# Side-chain changes in a minibinder against Chryseobacterium DinB

A largely helical site that mixes greasy patches with charged groups poses a problem of fit: a binder must cover the nonpolar surface while leaving the charges with partners or with water. Here the site belongs to the damage-inducible protein DinB from Chryseobacterium, possibly a single domain of it, and the binder has 90 residues. All structures and changes in binding described here are computed, not measured.

Target sequence: METPLQLANRFREVYLNGEWVVYTNYKTQLSETGREVLIKKVEDLNTIESIAFHIHYYVHGVLNVLEGGTLDISDKYSFDFPPTKSGEEWKSFLTTFISDCEKFADIIEKMSDEDLDGDFSENRYGSKRKNINALIEHGYYHLGQIILIKKLIK

Starting binder: GIFSFFSSDDSYKDMLRNILKKIDDFADYLSSEDLEEIFFLAFAYLGAVGDKELFKDDLKEAKKATKNPKMIALFERLLDDLEFSSKYFS

Predicted starting complex, target first:
């Protein structure tokens, strides 16, 4: 059975510091991609900026639950975000994104197995462990889409 | 969406189908190396958390679903690599 530290490090790999799968992660991709690329619309694909907002929406929502709050997010609104108006607004978002991911991993690392295997929210969504794994899986899925978009923009 | 996944065992199949459709729609504009990079990244979680036999079945289904020769070749290589790994690390 995977330990809290192992789970936290898997989260860190996709979001913050992984170099094993295509030598990248969200922090690297979002920090190193120029804004002109982040906001560019390619065919019917979401922009990279929109994907970043979508990913953060779920990370932040799950983080709120892990901190003792309620599950306040819905799939219906998971892409319902206005674009940033400037590079400064984007940098502010990115700072929040990275900070939330760091806090998320730190919280997971300190949880017991009993906490992780406990109910996520109102006996509706399974365990905290299941939902953290879902964020990791969802993270890889959209990271692949970001790389696809970047390769289509030449 | 993602939280419908938490109440259903079929959610990863929906994600797999969706990303394969997107990759397939653009496969002719991408090199084989680019396709491998995108696919491996998007599906890295399958190897870490899934039953190896379930992972092989999902790849076989993906191979059947595409008509693009580049994608068929990609899936054949991944299935071969998975069988090699299983032989030496099982």
């Amino acid at each position: 059975m995977e330990t809290p530290l192992q789970l936290a490090n898997r989260f860190r790999e996709v979001y913050l510091n992984g170099e094993w799968v295509v030598y990248t992660n969200y922090k690297t991709q979002l920090s190193e991609t120029g804004r002109e690329v982040l906001i560019k619309k390619v065919e019917d694909l979401n922009t990279i900026e929109s994907i970043a907002f979508h990913i953060h929406y779920y990370v932040h929502g799950v983080l709120n639950v892990l901190e003792g709050g309620t599950l306040d997010i819905s799939d219906k609104y998971s892409f319902d975000f206005p674009p940033t108006k400037s590079g400064e607004e984007w940098k502010s978002f990115l700072t929040t994104f990275i900070s939330d991911c760091e806090k998320f991993a730190d919280i997971i690392e300190k949880m017991s197995d009993e906490d992780l295997d406990g109910d996520f929210s109102e006996n509706r969504y399974g365990s905290k462990r299941k939902n953290i794994n879902a964020l990791i899986e969802h993270g890889y899925y959209h990271l692949g889409q970001i790389i696809l978009i970047k390769k289509l923009i030449k | 969406g993602i939280f419908s996944f938490f109440s259903s065992d079929d959610s990863y199949k929906d994600m797999l189908r969706n990303i394969l459709k997107k990759i397939d729609d653009f496969a002719d504009y991408l090199s084989s190396e680019d396709l491998e990079e995108i696919f491996f990244l998007a599906f890295a979680y399958l190897g870490a958390v899934g039953d190896k036999e379930l992972f092989k079945d999902d790849l076989k289904e993906a191979k059947k679903a595409t008509k693009n020769p580049k994608m068929i070749a990609l899936f054949e290589r991944l299935l071969d690599d998975l069988e090699f790994s299983s032989k030496y690390f099982s």

The binder meets the target through an N-terminal loop, two helices and the loop between them. Each step makes one mutation in the baseline, the best design up to that point.

## 1. Ala44→Gly

Ala44, in the binder's second helix, rests against target Val21 and Tyr140. With glycine there, predicted binding is stronger, and this design becomes the baseline.

Gly44 has no steady contact of its own, but binder Ile38 now reaches target Ile147, and binder Tyr45 shifts from target Glu137 to Val21. Glycine usually costs a helix some stability, so the gain may come from better seating once the methyl group is gone.

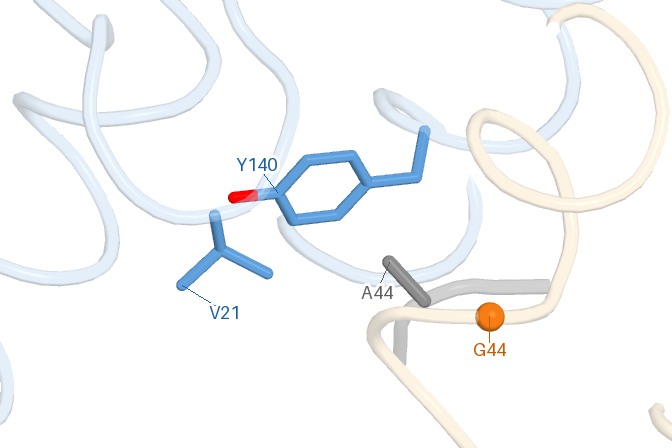
Ala44→Gly beside target Val21 and Tyr140, with the old side chain in gray, the new one in orange and target residues in blue. Each close-up shows one of several predicted models, with close polar atoms joined by dashes; some don't hold up in repeat predictions, and the text doesn't count them.

## 2. Ile38→Trp

Binder Ile38, also in the second helix, lies against target Ile147, Leu148 and Lys151. The tryptophan variant is predicted to bind much worse and is discarded.

It cannot be placed reliably on the target, so its contacts are unknown. A rigid indole is plausibly too large for the space that isoleucine fills.

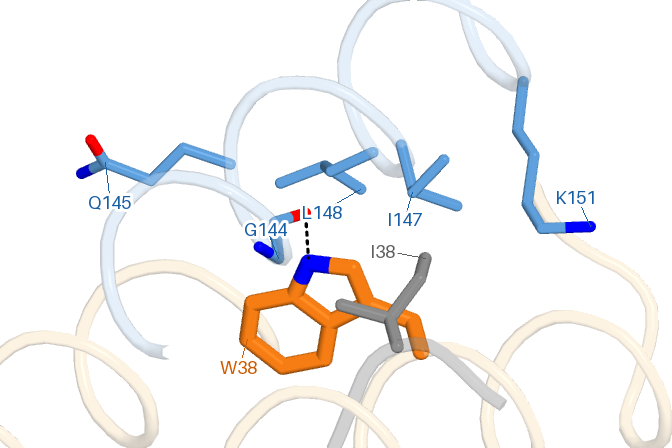
Ile38→Trp with target Gly144, Gln145, Ile147, Leu148 and Lys151.

## 3. Ile2→Asn

In the binder's N-terminal loop, Ile2 contacts target Tyr58 and forms a hydrogen bond involving the backbone with target Asp75. Asparagine leaves predicted binding essentially unchanged, so isoleucine stays.

Asn2 makes backbone hydrogen bonds with target Ser74 and Asp75, while binder Phe5 takes over at Tyr58. The loop seems able to rearrange around the loss.

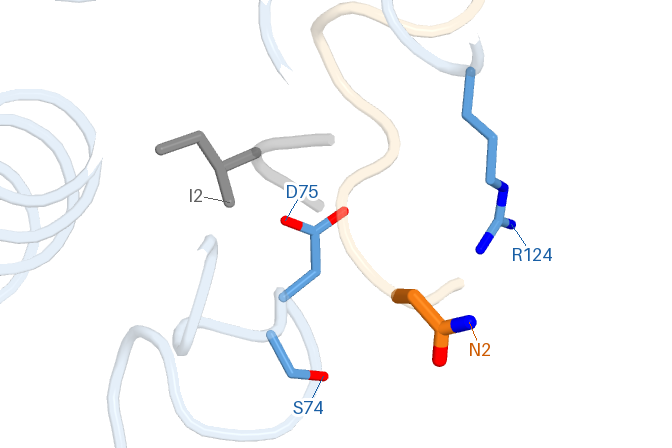
Ile2→Asn near target Ser74, Asp75 and Arg124, with the old binder laid onto the new pose.

## 4. Asn18→Phe

Asn18, in the binder's first helix, only grazes target Tyr141. Phenylalanine makes the design a poorer predicted binder and is not kept.

The new ring does lie against Tyr141, but binder Tyr45 loses target Val21, and binder Leu46 loses target Glu137. The added bulk may disturb the second helix's fit, although the contacts do not settle the cause.

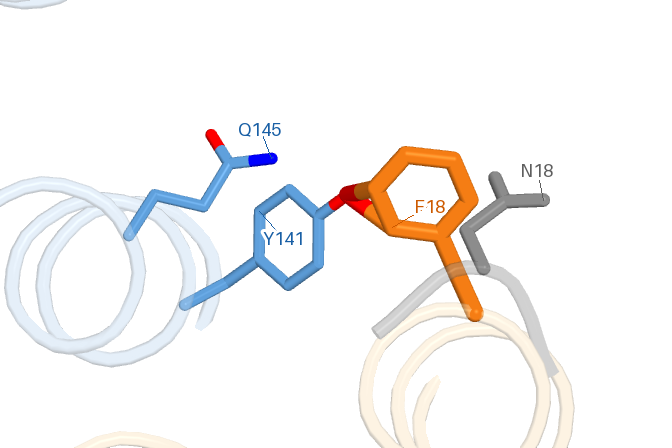
Asn18→Phe beside target Tyr141 and Gln145.

## 5. Met15→Lys

Binder Met15, in the first helix, leans on the ring of target Tyr141. Predicted binding is far weaker with lysine, and the baseline stands.

No dependable model of the complex emerges. Because the two side chains are similar in length, the likely problem is a charge placed in a nonpolar contact.

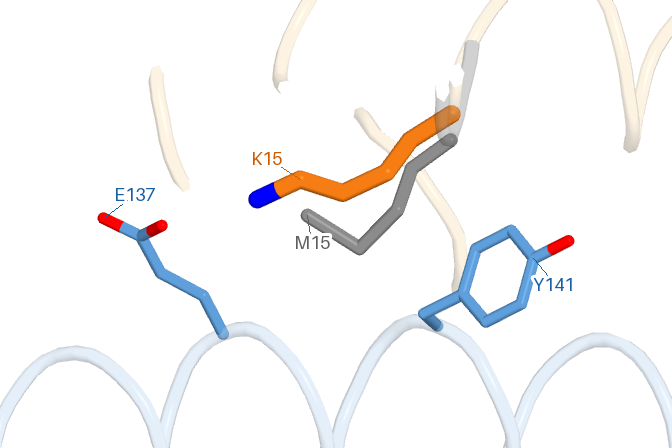
Met15→Lys with target Glu137 and Tyr141.

## 6. Tyr45→Val

Tyr45, in the binder's second helix, spans target Val21 and Tyr140. Shortening it to valine is predicted to be harmless but brings no gain, and tyrosine remains.

Val45 keeps only the Tyr140 contact, which suggests that the ring's longer reach adds little in this baseline.

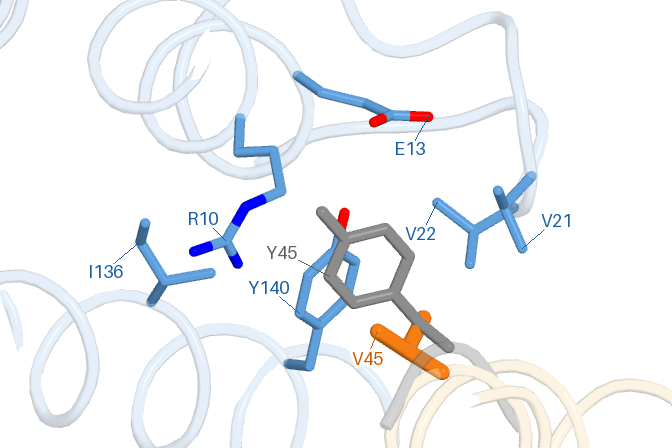
Tyr45→Val among target Arg10, Val21, Val22, Ile136 and Tyr140.

## 7. Leu41→Thr

Binder Leu41 points from the second helix toward target Val22, Leu143, Gly144 and Ile147. The threonine variant is predicted to bind much better and becomes the baseline.

Thr41 still meets Leu143, Gly144 and Ile147. Binder Glu37 gains target Ile147, and binder Phe40 gains target Val22 and Tyr23. Target Gly144 has no side chain and allows a close approach, which a shorter binder residue probably exploits.

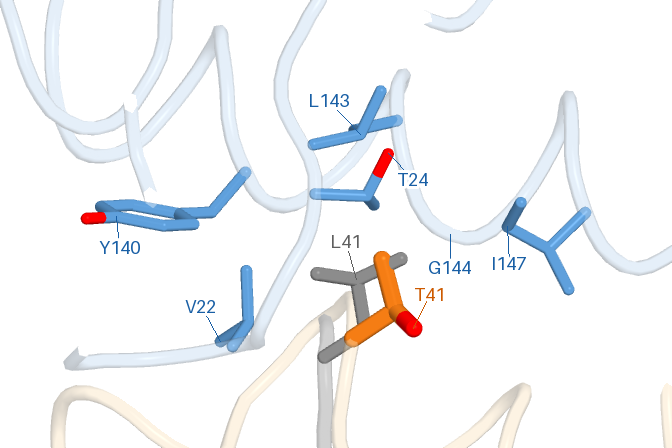
Leu41→Thr facing target Val22, Leu143, Gly144 and Ile147.

## 8. Tyr12→Arg

Tyr12, in the binder's first helix, makes marginal contact with target Glu137. Arginine is predicted to be neutral and is not carried forward.

Arg12 lies along Glu137 and forms a salt bridge with it. Such a pair may only repay the cost of drawing both charges away from water.

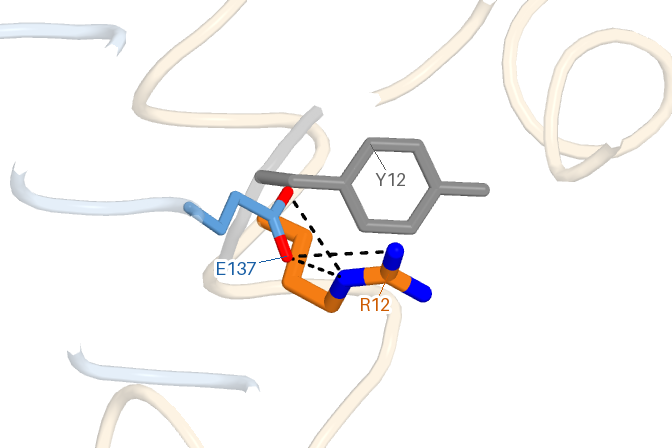
Tyr12→Arg beside target Glu137.

## 9. Ile19→Leu

In the first helix, binder Ile19 touches target Tyr141 and Gln145. The leucine variant is predicted to bind about as well, and the baseline is retained.

Leu19 loses Gln145 but keeps Tyr141. Either isomer apparently gives that ring adequate nonpolar cover.

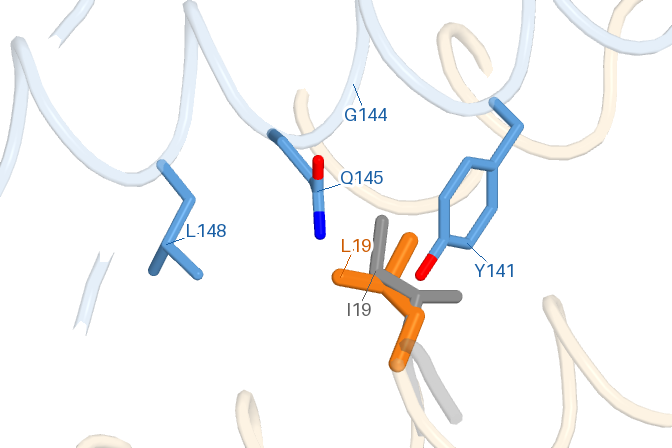
Ile19→Leu with target Tyr141, Gly144, Gln145 and Leu148.

## 10. Phe40→Ile

Binder Phe40, in the second helix, covers the target loop at Val21, Val22 and Tyr23. Predicted binding hardly moves with isoleucine, so the mutation is set aside.

Ile40 merely brushes the two valines, while binder Tyr12 settles against target Glu137. The aromatic contact appears dispensable.

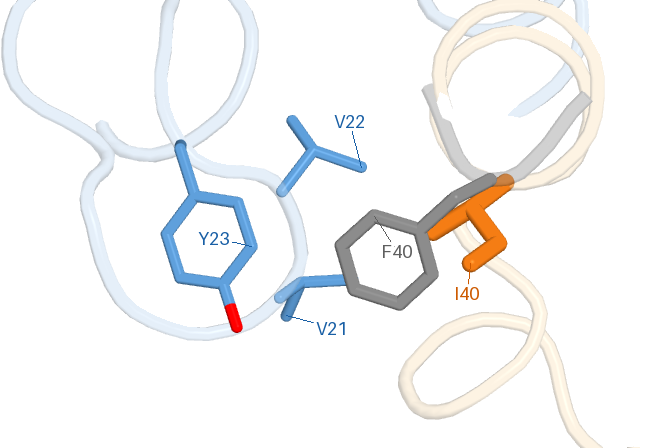
Phe40→Ile beside target Val21, Val22 and Tyr23.

## 11. Ala42→Val

Ala42, in the binder's second helix, lightly touches target Tyr140, Tyr141 and Gly144. Valine is predicted to be harmful, and alanine stays.

Val42 presses against Tyr141 and Gly144, and binder Phe40 loses its contacts with the target loop. The extra bulk may lever the helix away from the surface.

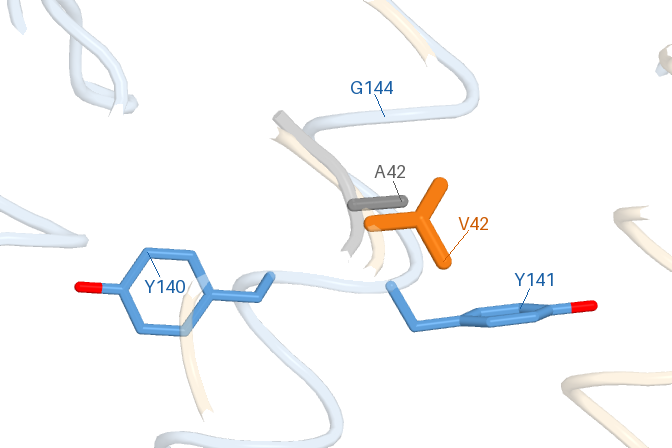
Ala42→Val facing target Tyr140, Tyr141 and Gly144.

## 12. Phe6→Val

From the N-terminal loop, binder Phe6 nestles among target Tyr58, Ala134, Leu135 and His138. With valine, predicted binding is about the same, and the baseline is unchanged.

Val6 sits instead against target Lys130 and Asn131, with a backbone hydrogen bond to Lys130. This alternative placement may offset the lost ring.

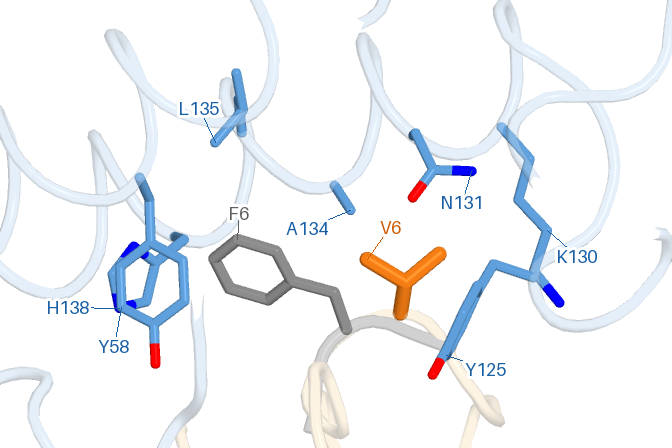
Phe6→Val among target Tyr58, Lys130, Asn131, Ala134, Leu135 and His138.

## 13. Thr41→Glu

Binder Thr41 sits against target Leu143, Gly144 and Ile147. Glutamate yields a much poorer predicted binder and is rejected.

Glu41 loses Ile147, and binder Phe40 loses target Val21. The mutation restores length and adds a carboxylate to a nonpolar patch, and both probably contribute.

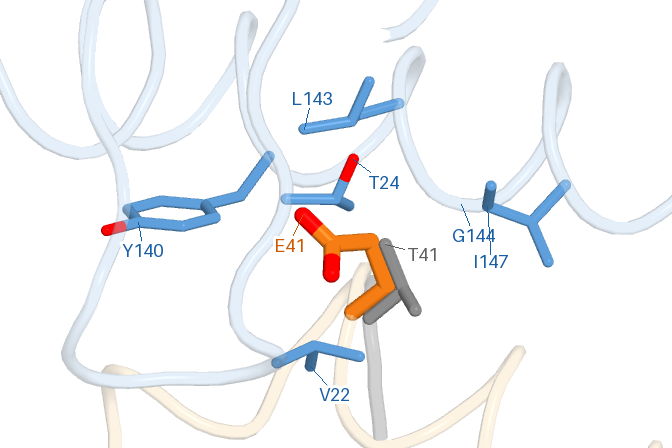
Thr41→Glu facing target Val22, Leu143, Gly144 and Ile147.

## 14. Phe6→Trp

Binder Phe6 still occupies the patch formed by target Tyr58, Ala134, Leu135 and His138. Tryptophan is predicted to be neither helpful nor harmful, so phenylalanine remains.

Trp6 gives up Leu135 and adds a hydrogen bond to target Asn131. Taken with the valine result, this suggests that the loop adapts to nonpolar side chains of quite different sizes.

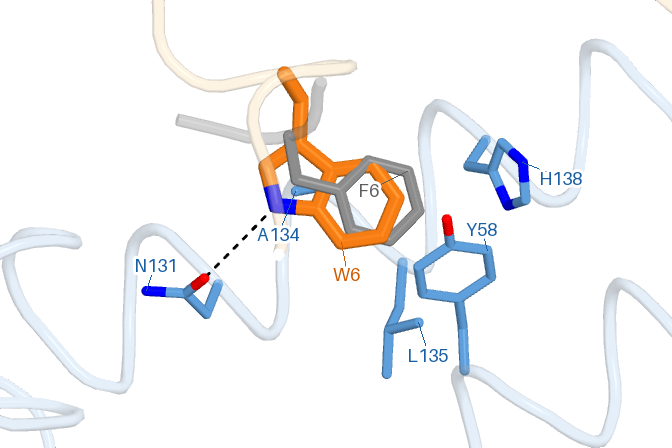
Phe6→Trp with target Tyr58, Asn131, Ala134, Leu135 and His138.

## 15. Phe40→Met

Binder Phe40 lies across target Val21, Val22 and Tyr23. The methionine variant is predicted to bind better and becomes the baseline.

Met40 just grazes Val22. Elsewhere, binder Tyr12 meets target Glu137, and binder Tyr45 gains target Ile136 and a hydrogen bond to target Asn133. Isoleucine also shed the ring, without benefit, so methionine's flexibility or better helix propensity may matter. Its own contacts do not explain the gain.

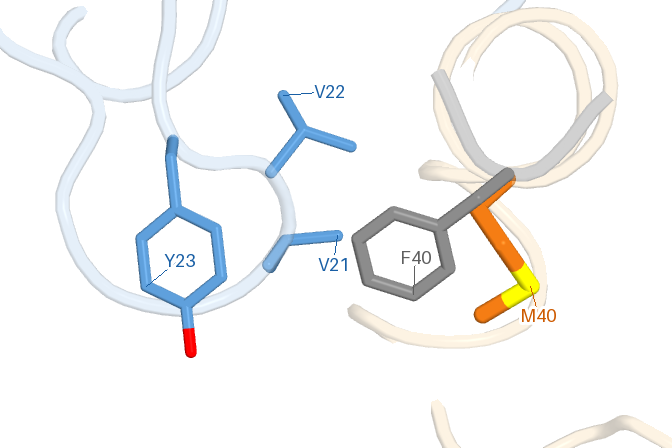
Phe40→Met beside target Val21, Val22 and Tyr23.

## The resulting design

The best design combines Ala44→Gly, Leu41→Thr and Phe40→Met, all in the second helix. It is predicted to bind much better than the starting binder, and its interface is modelled with confidence.

Final sequence: GIFSFFSSDDSYKDMLRNILKKIDDFADYLSSEDLEEIFMTAFGYLGAVGDKELFKDDLKEAKKATKNPKMIALFERLLDDLEFSSKYFS

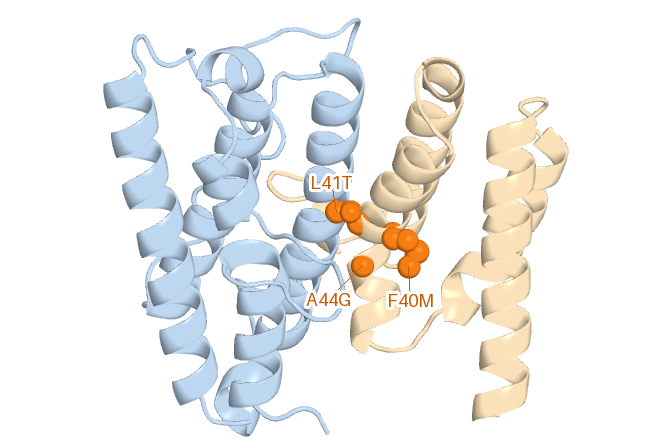
The final complex, with the target in pale blue, the binder in pale orange and side chains that differ from the start as orange spheres.

## What the target favors

The predictions favor a close fit along the target helix running from Tyr140 to Lys151. The binder's second helix does best with small residues facing it: threonine at 41, alanine at 42 and glycine at 44. Moderate nonpolar side chains suit the flanking positions, with Ile38 on target Ile147 and Leu148, and Met15 and isoleucine or leucine at 19 on target Tyr141. At binder position 40, methionine is preferred despite making little contact.

In the final model, binder Phe3 and Phe6 cover target Tyr58, binder Phe26 and Leu30 meet target Leu152, and binder Asp34 and Glu37 form salt bridges with target Lys151. Of these, only Phe6 is varied here. Like binder positions 2, 12 and 45, it tolerates the substitutions tried.

The predictions argue against added bulk at binder positions 18, 38 and 42, and against charged residues such as lysine at 15 or glutamate at 41. On this surface, they tend to reward side chains that let the helix settle over those that simply add a contact.